Side-chain preferences of an antibody Fv at a transposase helix-turn-helix site

A surface that mixes hydrophobic side chains with many charges poses a chemical problem: a binder must cover the nonpolar groups while compensating any charged group that it shields from water. The site considered here, on a bacterial transposase IS30-like HTH domain-containing protein, is such a surface, with aromatic, aliphatic and charged residues on helices beside an acidic loop.

Target sequence: MATYPSLVKKRMRTFYRSLNERDRRHYAAIEALKLGHGGIGYISQVLGCDQKTISREITELESDIEPSDPLRKKEEAVNA

Starting antibody Fv: VH: EVQLQQSGPELVKPGASVKMSCKASGYTFTRRFMHWVKQKPGQGLEWIGYIIPFTGEPKYNEKFKGKATLTSDKSSSTAYMELSSLTSEDSAVYYCARGFVLSYWGQGTLVTVSA VL: DIVMTQSPATLSVTPGDRVSLSCRASQSVEKNLHWYRQKSHESPRLLIKYASTLMSGIPSRFSGSGSGSDFTLSINSVEPEDVGVYYCQNGPPLPYTFGSGTKLEIK

Predicted starting complex, target first:
């Protein structure tokens, strides 16, 4: 898994902070999916967001179902 | 209520380019991937690639790099595919399909490449 | 690239028959296998995602099973409306690839 340069991480954090909570979760999930194995942990570290939140959003993306809570996904089983 | 409305059929000459559209409604456009799929007449399905409308990033099947260009416009909830340097092998129906799994499909755009 | 092999290529049946369509992946795809039906002159329709999850609005006579590299779509009592070409598709990983299809016909 690739390590991003400091400048890239700073730009990602700036973009992340500009987003509302729903879009923050979505952005983190997309970035974690791009990295594959270990991506959830790395993106959690880069963006400062919870790994379980990223995992739930990835599961939602994989399910292809519109979320029932537009601001925050309801609790789901954590996917390893 | 998810709908993907594709642009109409195209009749084009070899060597030209064509750009087709897929307008999405019934969901938040930026929250789902948009895929494109090729089907030659009487043949099976071939995945071209997807675009992530949230970031604007495309991903291509290697077979279609240099042939297809995927873009999107968040403000109009529309995905686009451009095919370049057309040949008779590009004559097909082209579908857009939404989701991580291809759960919703457009009606298809017929492209006919004829001298 | 993962090659998806479907068999049989064509299946001719009588209404009421139980049928099984096979899909084999050239390497394990875990449960990342999805089934579509395409009726004549229509777009494909997703029937089953992740090997066994039936999509909303699909009749309960459809079911899917398997994991790894061997997958089956079953129709426990074929109806005339079930005619069409059935495709399996892997993904992830990329690239997404489709099988060559099984054409289901009614005698």
């Amino acid at each position: 898994m690739a390590t991003y340069p400091s400048l890239v991480k700073k730009r990602m954090r700036t973009f992340y902070r500009s987003l509302n909570e729903r879009d923050r979760r979505h952005y983190a999930a997309i970035e974690a999916l791009k990295l594959g194995h270990g991506g959830i942990g790395y993106i959690s570290q880069v963006l400062g967001c919870d790994q379980k939140t990223i995992s739930r959003e990835i599961t939602e993306l994989e399910s292809d179902i519109e979320p029932s809570d537009p601001l925050r996904k309801k609790e789901e089983a954590v996917n390893a | 209520e998810v709908q993907l409305q594709q642009s109409g059929p195209e009749l084009v000459k070899p060597g030209a380019s064509v750009k087709m559209s897929c307008k999405a409604s019934g969901y938040t456009f930026t929250r789902r991937f948009m895929h494109w799929v090729k089907q030659k007449p009487g043949q099976g399905l071939e995945w071209i690639g997807y675009i992530i409308p949230f970031t604007g990033e495309p991903k291509y099947n290697e077979k279609f790099k240099g042939k297809a260009t995927l873009t999107s416009d968040k403000s109009s909830s529309t995905a686009y595919m451009e095919l370049s340097s057309l040949t008779s092998e590009d004559s097909a129906v082209y579908y857009c399909a939404r989701g991580f799994v291809l759960s919703y499909w457009g009606q298809g755009t017929l492209v006919t490449v004829s001298a | 690239d993962i090659v998806m092999t479907q068999s049989p290529a064509t299946l001719s049946v009588t209404p009421g028959d139980r049928v099984s369509l096979s899909c084999r992946a050239s390497q394990s795809v875990e449960k990342n296998l999805h089934w579509y039906r395409q009726k004549s002159h229509e777009s494909p329709r997703l029937l089953i995602k992740y090997a066994s999850t039936l999509m909303s609005g699909i009749p309960s006579r459809f079911s899917g099973s398997g994991s790894g590299s061997d997958f089956t779509l079953s129709i426990n009592s074929v109806e005339p409306e079930d005619v069409g070409v059935y495709y399996c598709q892997n993904g992830p990983p990329l690239p997404y690839t489709f099988g060559s299809g099984t054409k289901l016909e009614i005698k």

All structures and binding outcomes described here are computed, and none is measured. Numbering is sequential along each chain rather than by an antibody scheme. Binder residues are marked HC (heavy chain) or LC (light chain), and unmarked residues belong to the target. Each mutant is made from, and compared with, the best design so far.

1. HC E57W + F100I leaves the modelled interface about as good as before, so the starting design is kept. In CDR-H2, tryptophan trades a salt bridge to K34 for contact with Y27 and removes a negative charge near E31. In CDR-H3, isoleucine keeps the phenylalanine's contact with L33 but not with E62. The pose shifts, adding contacts at F15, I30 and K34 while breaking salt bridges to E66, so gains and losses may cancel.

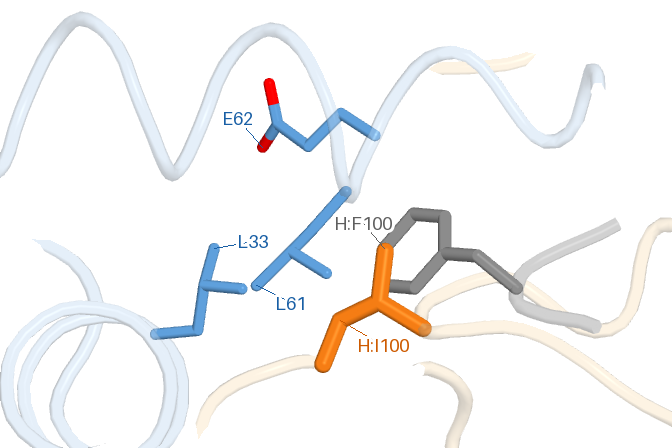
HC F100I is shown with the old side chain in gray, the new one in orange, and target L33, L61 and E62 in blue. Each close-up shows one of several predicted models, with close polar atoms joined by dashes; only those that persist from model to model count as bonds in the text.

2. LC Y50G makes little difference to the calculation and is not retained. Removing this CDR-L2 ring ends its contact with E62, while HC F33 settles against I30. The tyrosine therefore seems dispensable in this background.

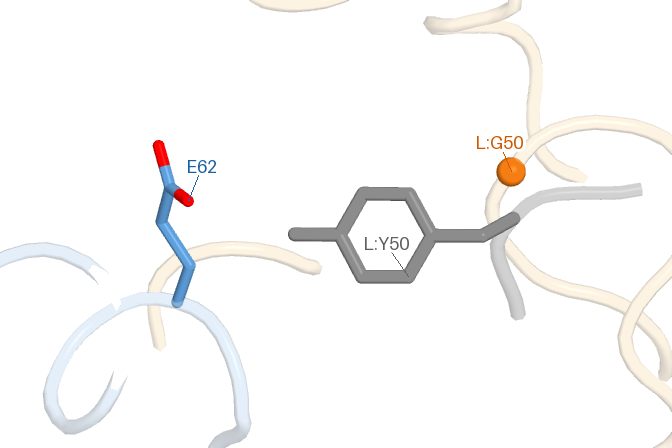
LC Y50G is shown beside target E62.

3. HC F100R + LC Y50H is disfavored by the calculation. Both original rings lie against E62, and HC F100 also meets L33. The mutant cannot be placed reliably, so its contacts are unknown. Arginine could in principle pair with E62, but its charge may suit L33 poorly; the histidine's share is unresolved.

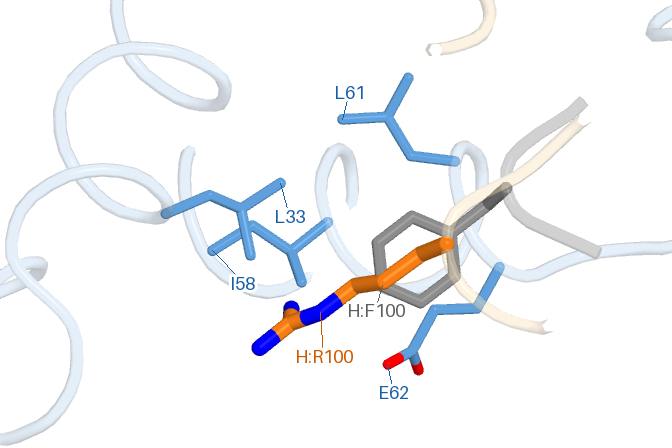
HC F100R is shown with target L33, I58, L61 and E62.

4. With HC F33H + R98Y, the modelled interface deteriorates sharply. HC F33 in CDR-H1 only grazes I30, whereas HC R98 in CDR-H3 forms salt bridges with D64 and E66 and a hydrogen bond to the D64 backbone. No dependable pose emerges for the mutant. A neutral, rigid tyrosine cannot reproduce that charge pairing, although the more polar ring at HC 33 may also contribute.

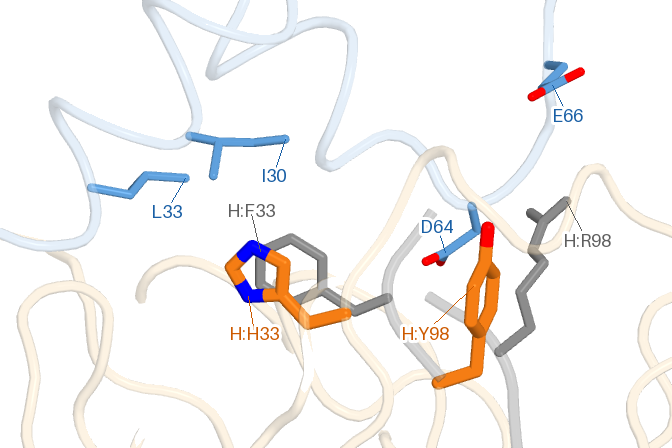
HC F33H + R98Y is shown with target I30, L33, D64 and E66.

5. HC R98N + V101K is neither favored nor disfavored, and the starting design stands. Asparagine gives up the arginine's bonds to D64 and E66, and lysine brushes E62 where valine brushed D64. HC R31 gains contact with L61, and HC F33 with I30. The arginine is thus replaceable here, perhaps because lysine preserves the positive charge of CDR-H3 or the added packing compensates.

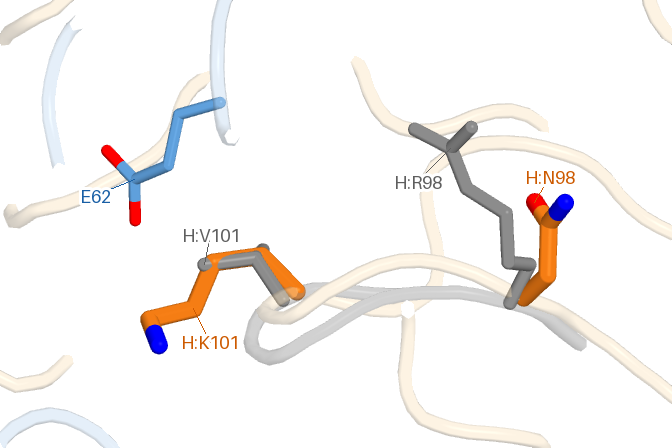
HC R98N + V101K is shown near target E62, with the old binder laid onto the new pose.

6. The calculation disfavors HC Y27F + S103P. Beforehand, HC Y27 in CDR-H1 rests against E66 and HC S103 in CDR-H3 hydrogen-bonds to D64; afterwards, the binding geometry is uncertain. Proline lacks the serine hydroxyl and restricts the backbone, a plausible cost that cannot be separated from losing the tyrosine hydroxyl.

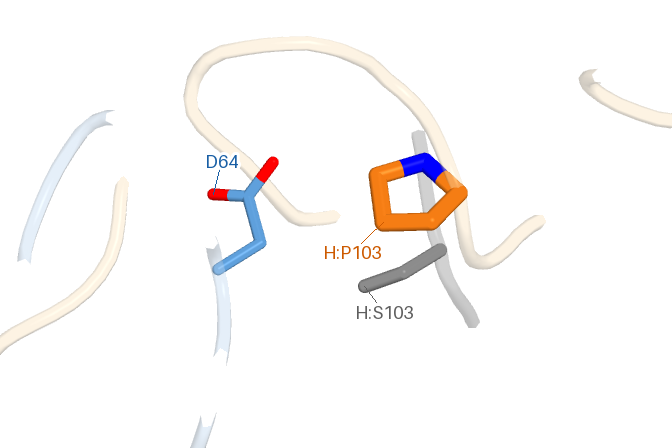
HC S103P is shown beside target D64.

7. HC R32K + G99A causes the modelled interface to deteriorate. HC R32 in CDR-H1 pairs with D64 and E66 and hydrogen-bonds to the I65 backbone, while HC G99 in CDR-H3 lies just within reach of D64. The mutant has no trustworthy pose. Lysine keeps the charge but may miss arginine's spread of hydrogen-bond donors, or alanine may crowd the loop.

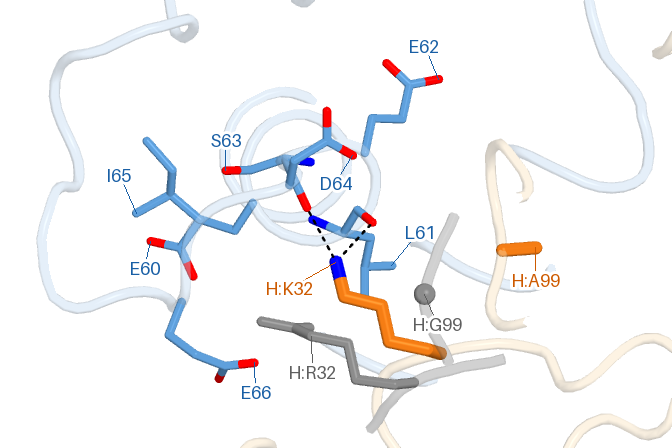
HC R32K + G99A is shown with the target stretch from E60 to E66.

8. HC F54K is strongly disfavored by the calculation. This CDR-H2 phenylalanine nestles among F15, L19, D23, H26, Y27 and I30, and no reliable placement is found with lysine. As a lone mutation, it ties the loss to this position. The likely reason is that a flexible, charged chain cannot replace a flat ring in a largely hydrophobic pocket.

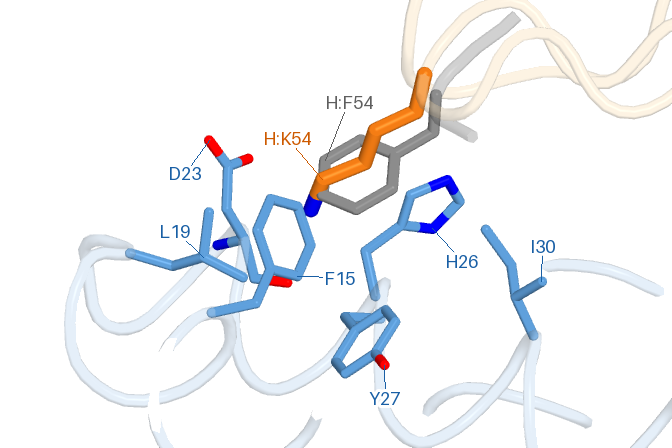
HC F54K is laid onto the earlier design's pose, among target F15, L19, D23, H26, Y27 and I30.

9. HC T55S + G99N brings a large deterioration in the modelled interface. HC T55 in CDR-H2 has no persistent target contact, HC G99 hardly reaches D64, and the mutant's pose is unresolved, so contacts do not explain the result. Together with mutant 7, it suggests a need for glycine's small size or backbone freedom, though neither mutant isolates that change.

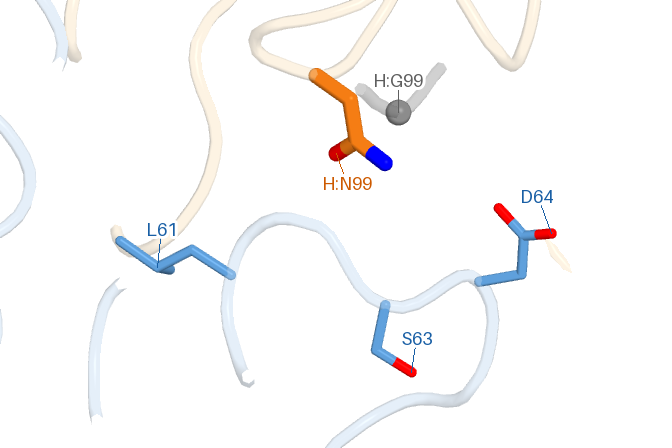
HC G99N is shown with target L61, S63 and D64.

10. The calculation heavily disfavors HC I52L + E57I. In CDR-H2, HC I52 originally lies against I30, and HC E57 forms a salt bridge with K34. The new contacts cannot be assigned with confidence. Mutant 1 loses the same salt bridge without net harm, so the altered branching at either position may matter more than the lost charge.

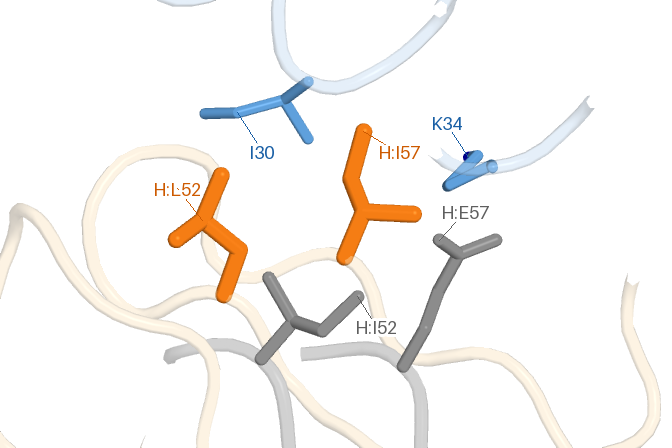
HC I52L + E57I is shown with target I30 and K34.

11. HC I52V + F100S comes out about level in the calculation and is not carried forward. Valine, branched like isoleucine, still meets I30, while serine touches L33 and hydrogen-bonds to E62. A shift in pose adds CDR-H1 contacts with L61 and I30 but breaks the salt bridges to E66. An aromatic ring at HC 100 appears unnecessary.

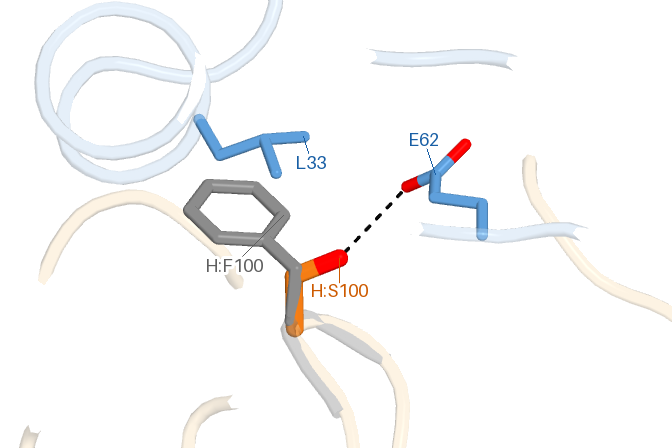
HC F100S is shown with target L33 and E62, with the old binder laid onto the new pose.

12. HC F100L + LC N32K is favored by the calculation and becomes the best design so far. Leucine keeps the contacts with L33 and E62, reaches L61, and hydrogen-bonds to D64 through its backbone. HC F33 also closes against I30, and HC S103 against D64. Leucine may fit better between the target's leucines. Neither residue at LC 32, in CDR-L1, makes a lasting contact, but lysine could attract this acidic site from a distance.

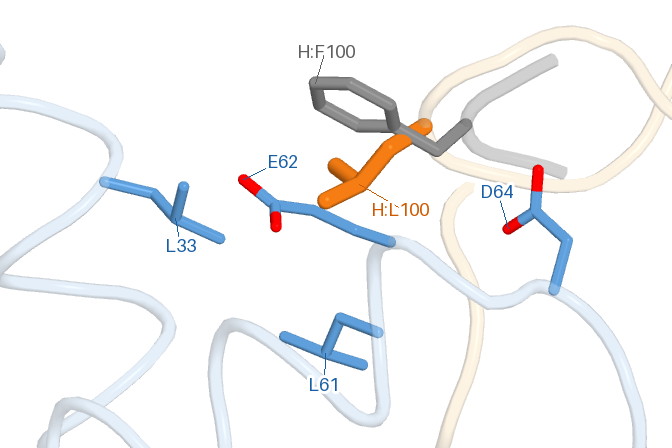
HC F100L is shown with target L33, L61, E62 and D64.

13. The modelled interface deteriorates with HC R31Q + V101Y. In CDR-H1, glutamine keeps contact with H26 and removes a like charge near R22, but loses the packing against R22 and the salt bridge to target E57. Tyrosine replaces the valine's backbone hydrogen bond to D64 with a bond to the E62 backbone, and lies against both residues. Meanwhile, HC R98 and LC K49 lose their hydrogen bonds to the backbones of D64 and S63, respectively. Either the lost salt bridge or crowding by the ring could be responsible.

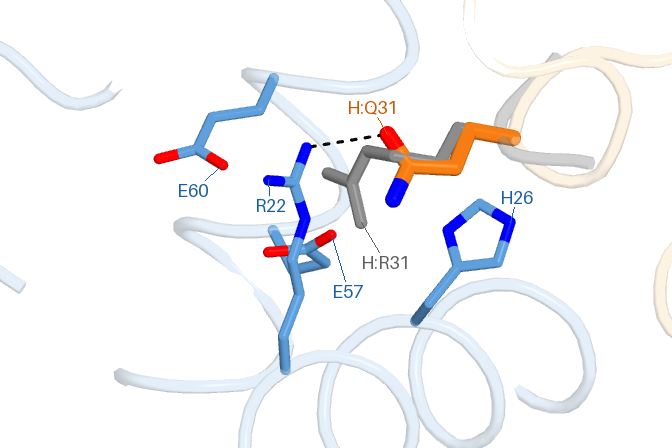
HC R31Q is shown with target R22, H26, E57 and E60.

14. HC R98A + LC L54I is disfavored by the calculation. Alanine loses the arginine's salt bridge to E66 and its hydrogen bond to the D64 backbone, and nearby packing against L61, D64 and E66 also lapses. A new salt bridge from framework residue LC K49 to D64 apparently fails to compensate. LC 54 in CDR-L2 makes no stable contact in either form, so the alanine is the likelier cause.

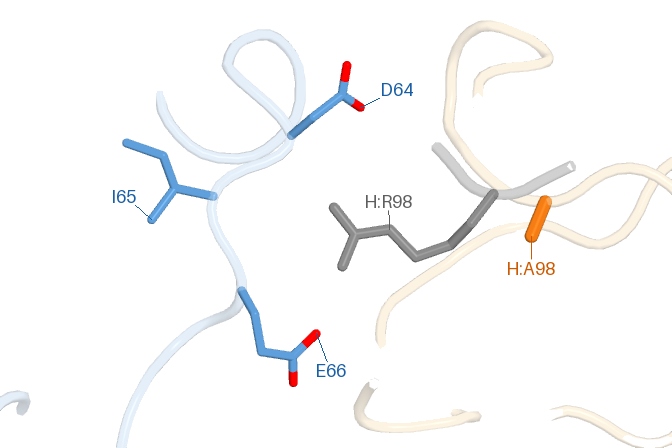
HC R98A is shown with target D64, I65 and E66.

15. With HC V101A, the modelled interface improves, and the mutation is carried forward. The valine's backbone hydrogen bond to D64 gives way to a marginal contact, so the contacts do not account for the gain. A smaller side chain may let CDR-H3 sit more easily beside the acidic loop.

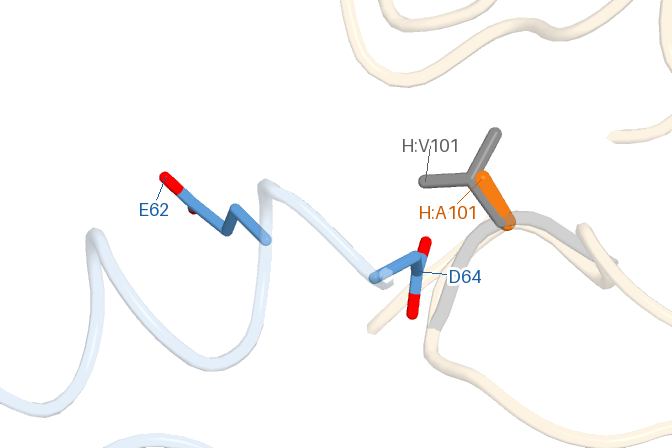
HC V101A is shown with target E62 and D64.

16. The calculation favors LC L94Q + P95L, and both mutations are kept. Neither original CDR-L3 residue engages the target consistently. Glutamine now hydrogen-bonds to the backbone of L33 and K34, near a helix end where carbonyls are often free to accept such bonds, and LC P93 gains contact with L33. LC L95 makes no regular contact, though removing proline may help the loop adjust.

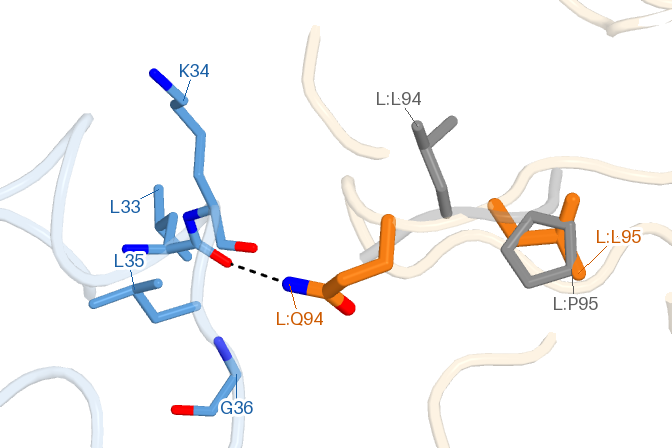
LC L94Q + P95L is shown with target L33, K34, L35 and G36.

The best design overall is mutant 16, which carries HC F100L + V101A and LC N32K + L94Q + P95L. The calculation strongly favors it over the start, and its interface is predicted with confidence.

Final sequence: VH: EVQLQQSGPELVKPGASVKMSCKASGYTFTRRFMHWVKQKPGQGLEWIGYIIPFTGEPKYNEKFKGKATLTSDKSSSTAYMELSSLTSEDSAVYYCARGLALSYWGQGTLVTVSA VL: DIVMTQSPATLSVTPGDRVSLSCRASQSVEKKLHWYRQKSHESPRLLIKYASTLMSGIPSRFSGSGSGSDFTLSINSVEPEDVGVYYCQNGPPQLYTFGSGTKLEIK

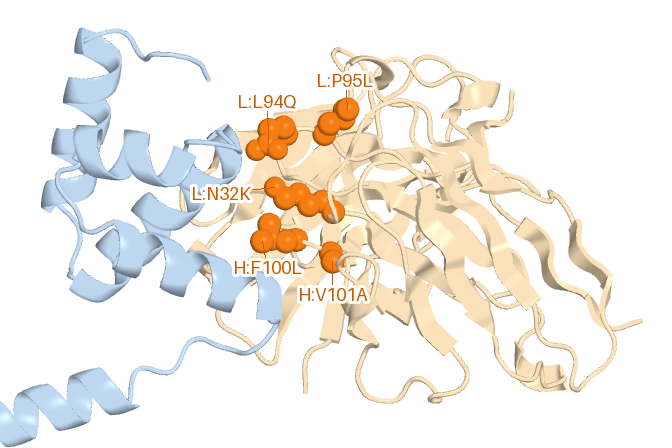
The whole final complex is shown with the target in pale blue, the binder in pale orange, and side chains that differ from the start as orange spheres.

On the target's helices, the predictions favor well-fitted nonpolar side chains: phenylalanine at HC 54 in the pocket around F15 and Y27 and, less certainly, a β-branched residue at HC 52 against I30. Leucine at HC 100, spanning L33 and L61, and glutamine at LC 94, bonding to the target backbone, each belong to a favored pair of mutations, so their individual worth is inferred.

Toward the acidic residues, the predictions favor positive charges and hydrogen-bond donors, again on evidence from paired mutations. HC R31 faces target E57, while HC R32, HC R98 and HC S103 engage the loop from D64 to E66, although HC R98N is tolerated alongside HC V101K. Small residues appear to suit the adjoining positions, with alanine preferred to valine at HC 101 and glycine best retained at HC 99. The clearest change to avoid is lysine at HC 54. Arginine at HC 100, proline at HC 103, tyrosine at HC 101 and uncompensated loss of the charge at HC 98 all occur in disfavored mutants and also warrant caution.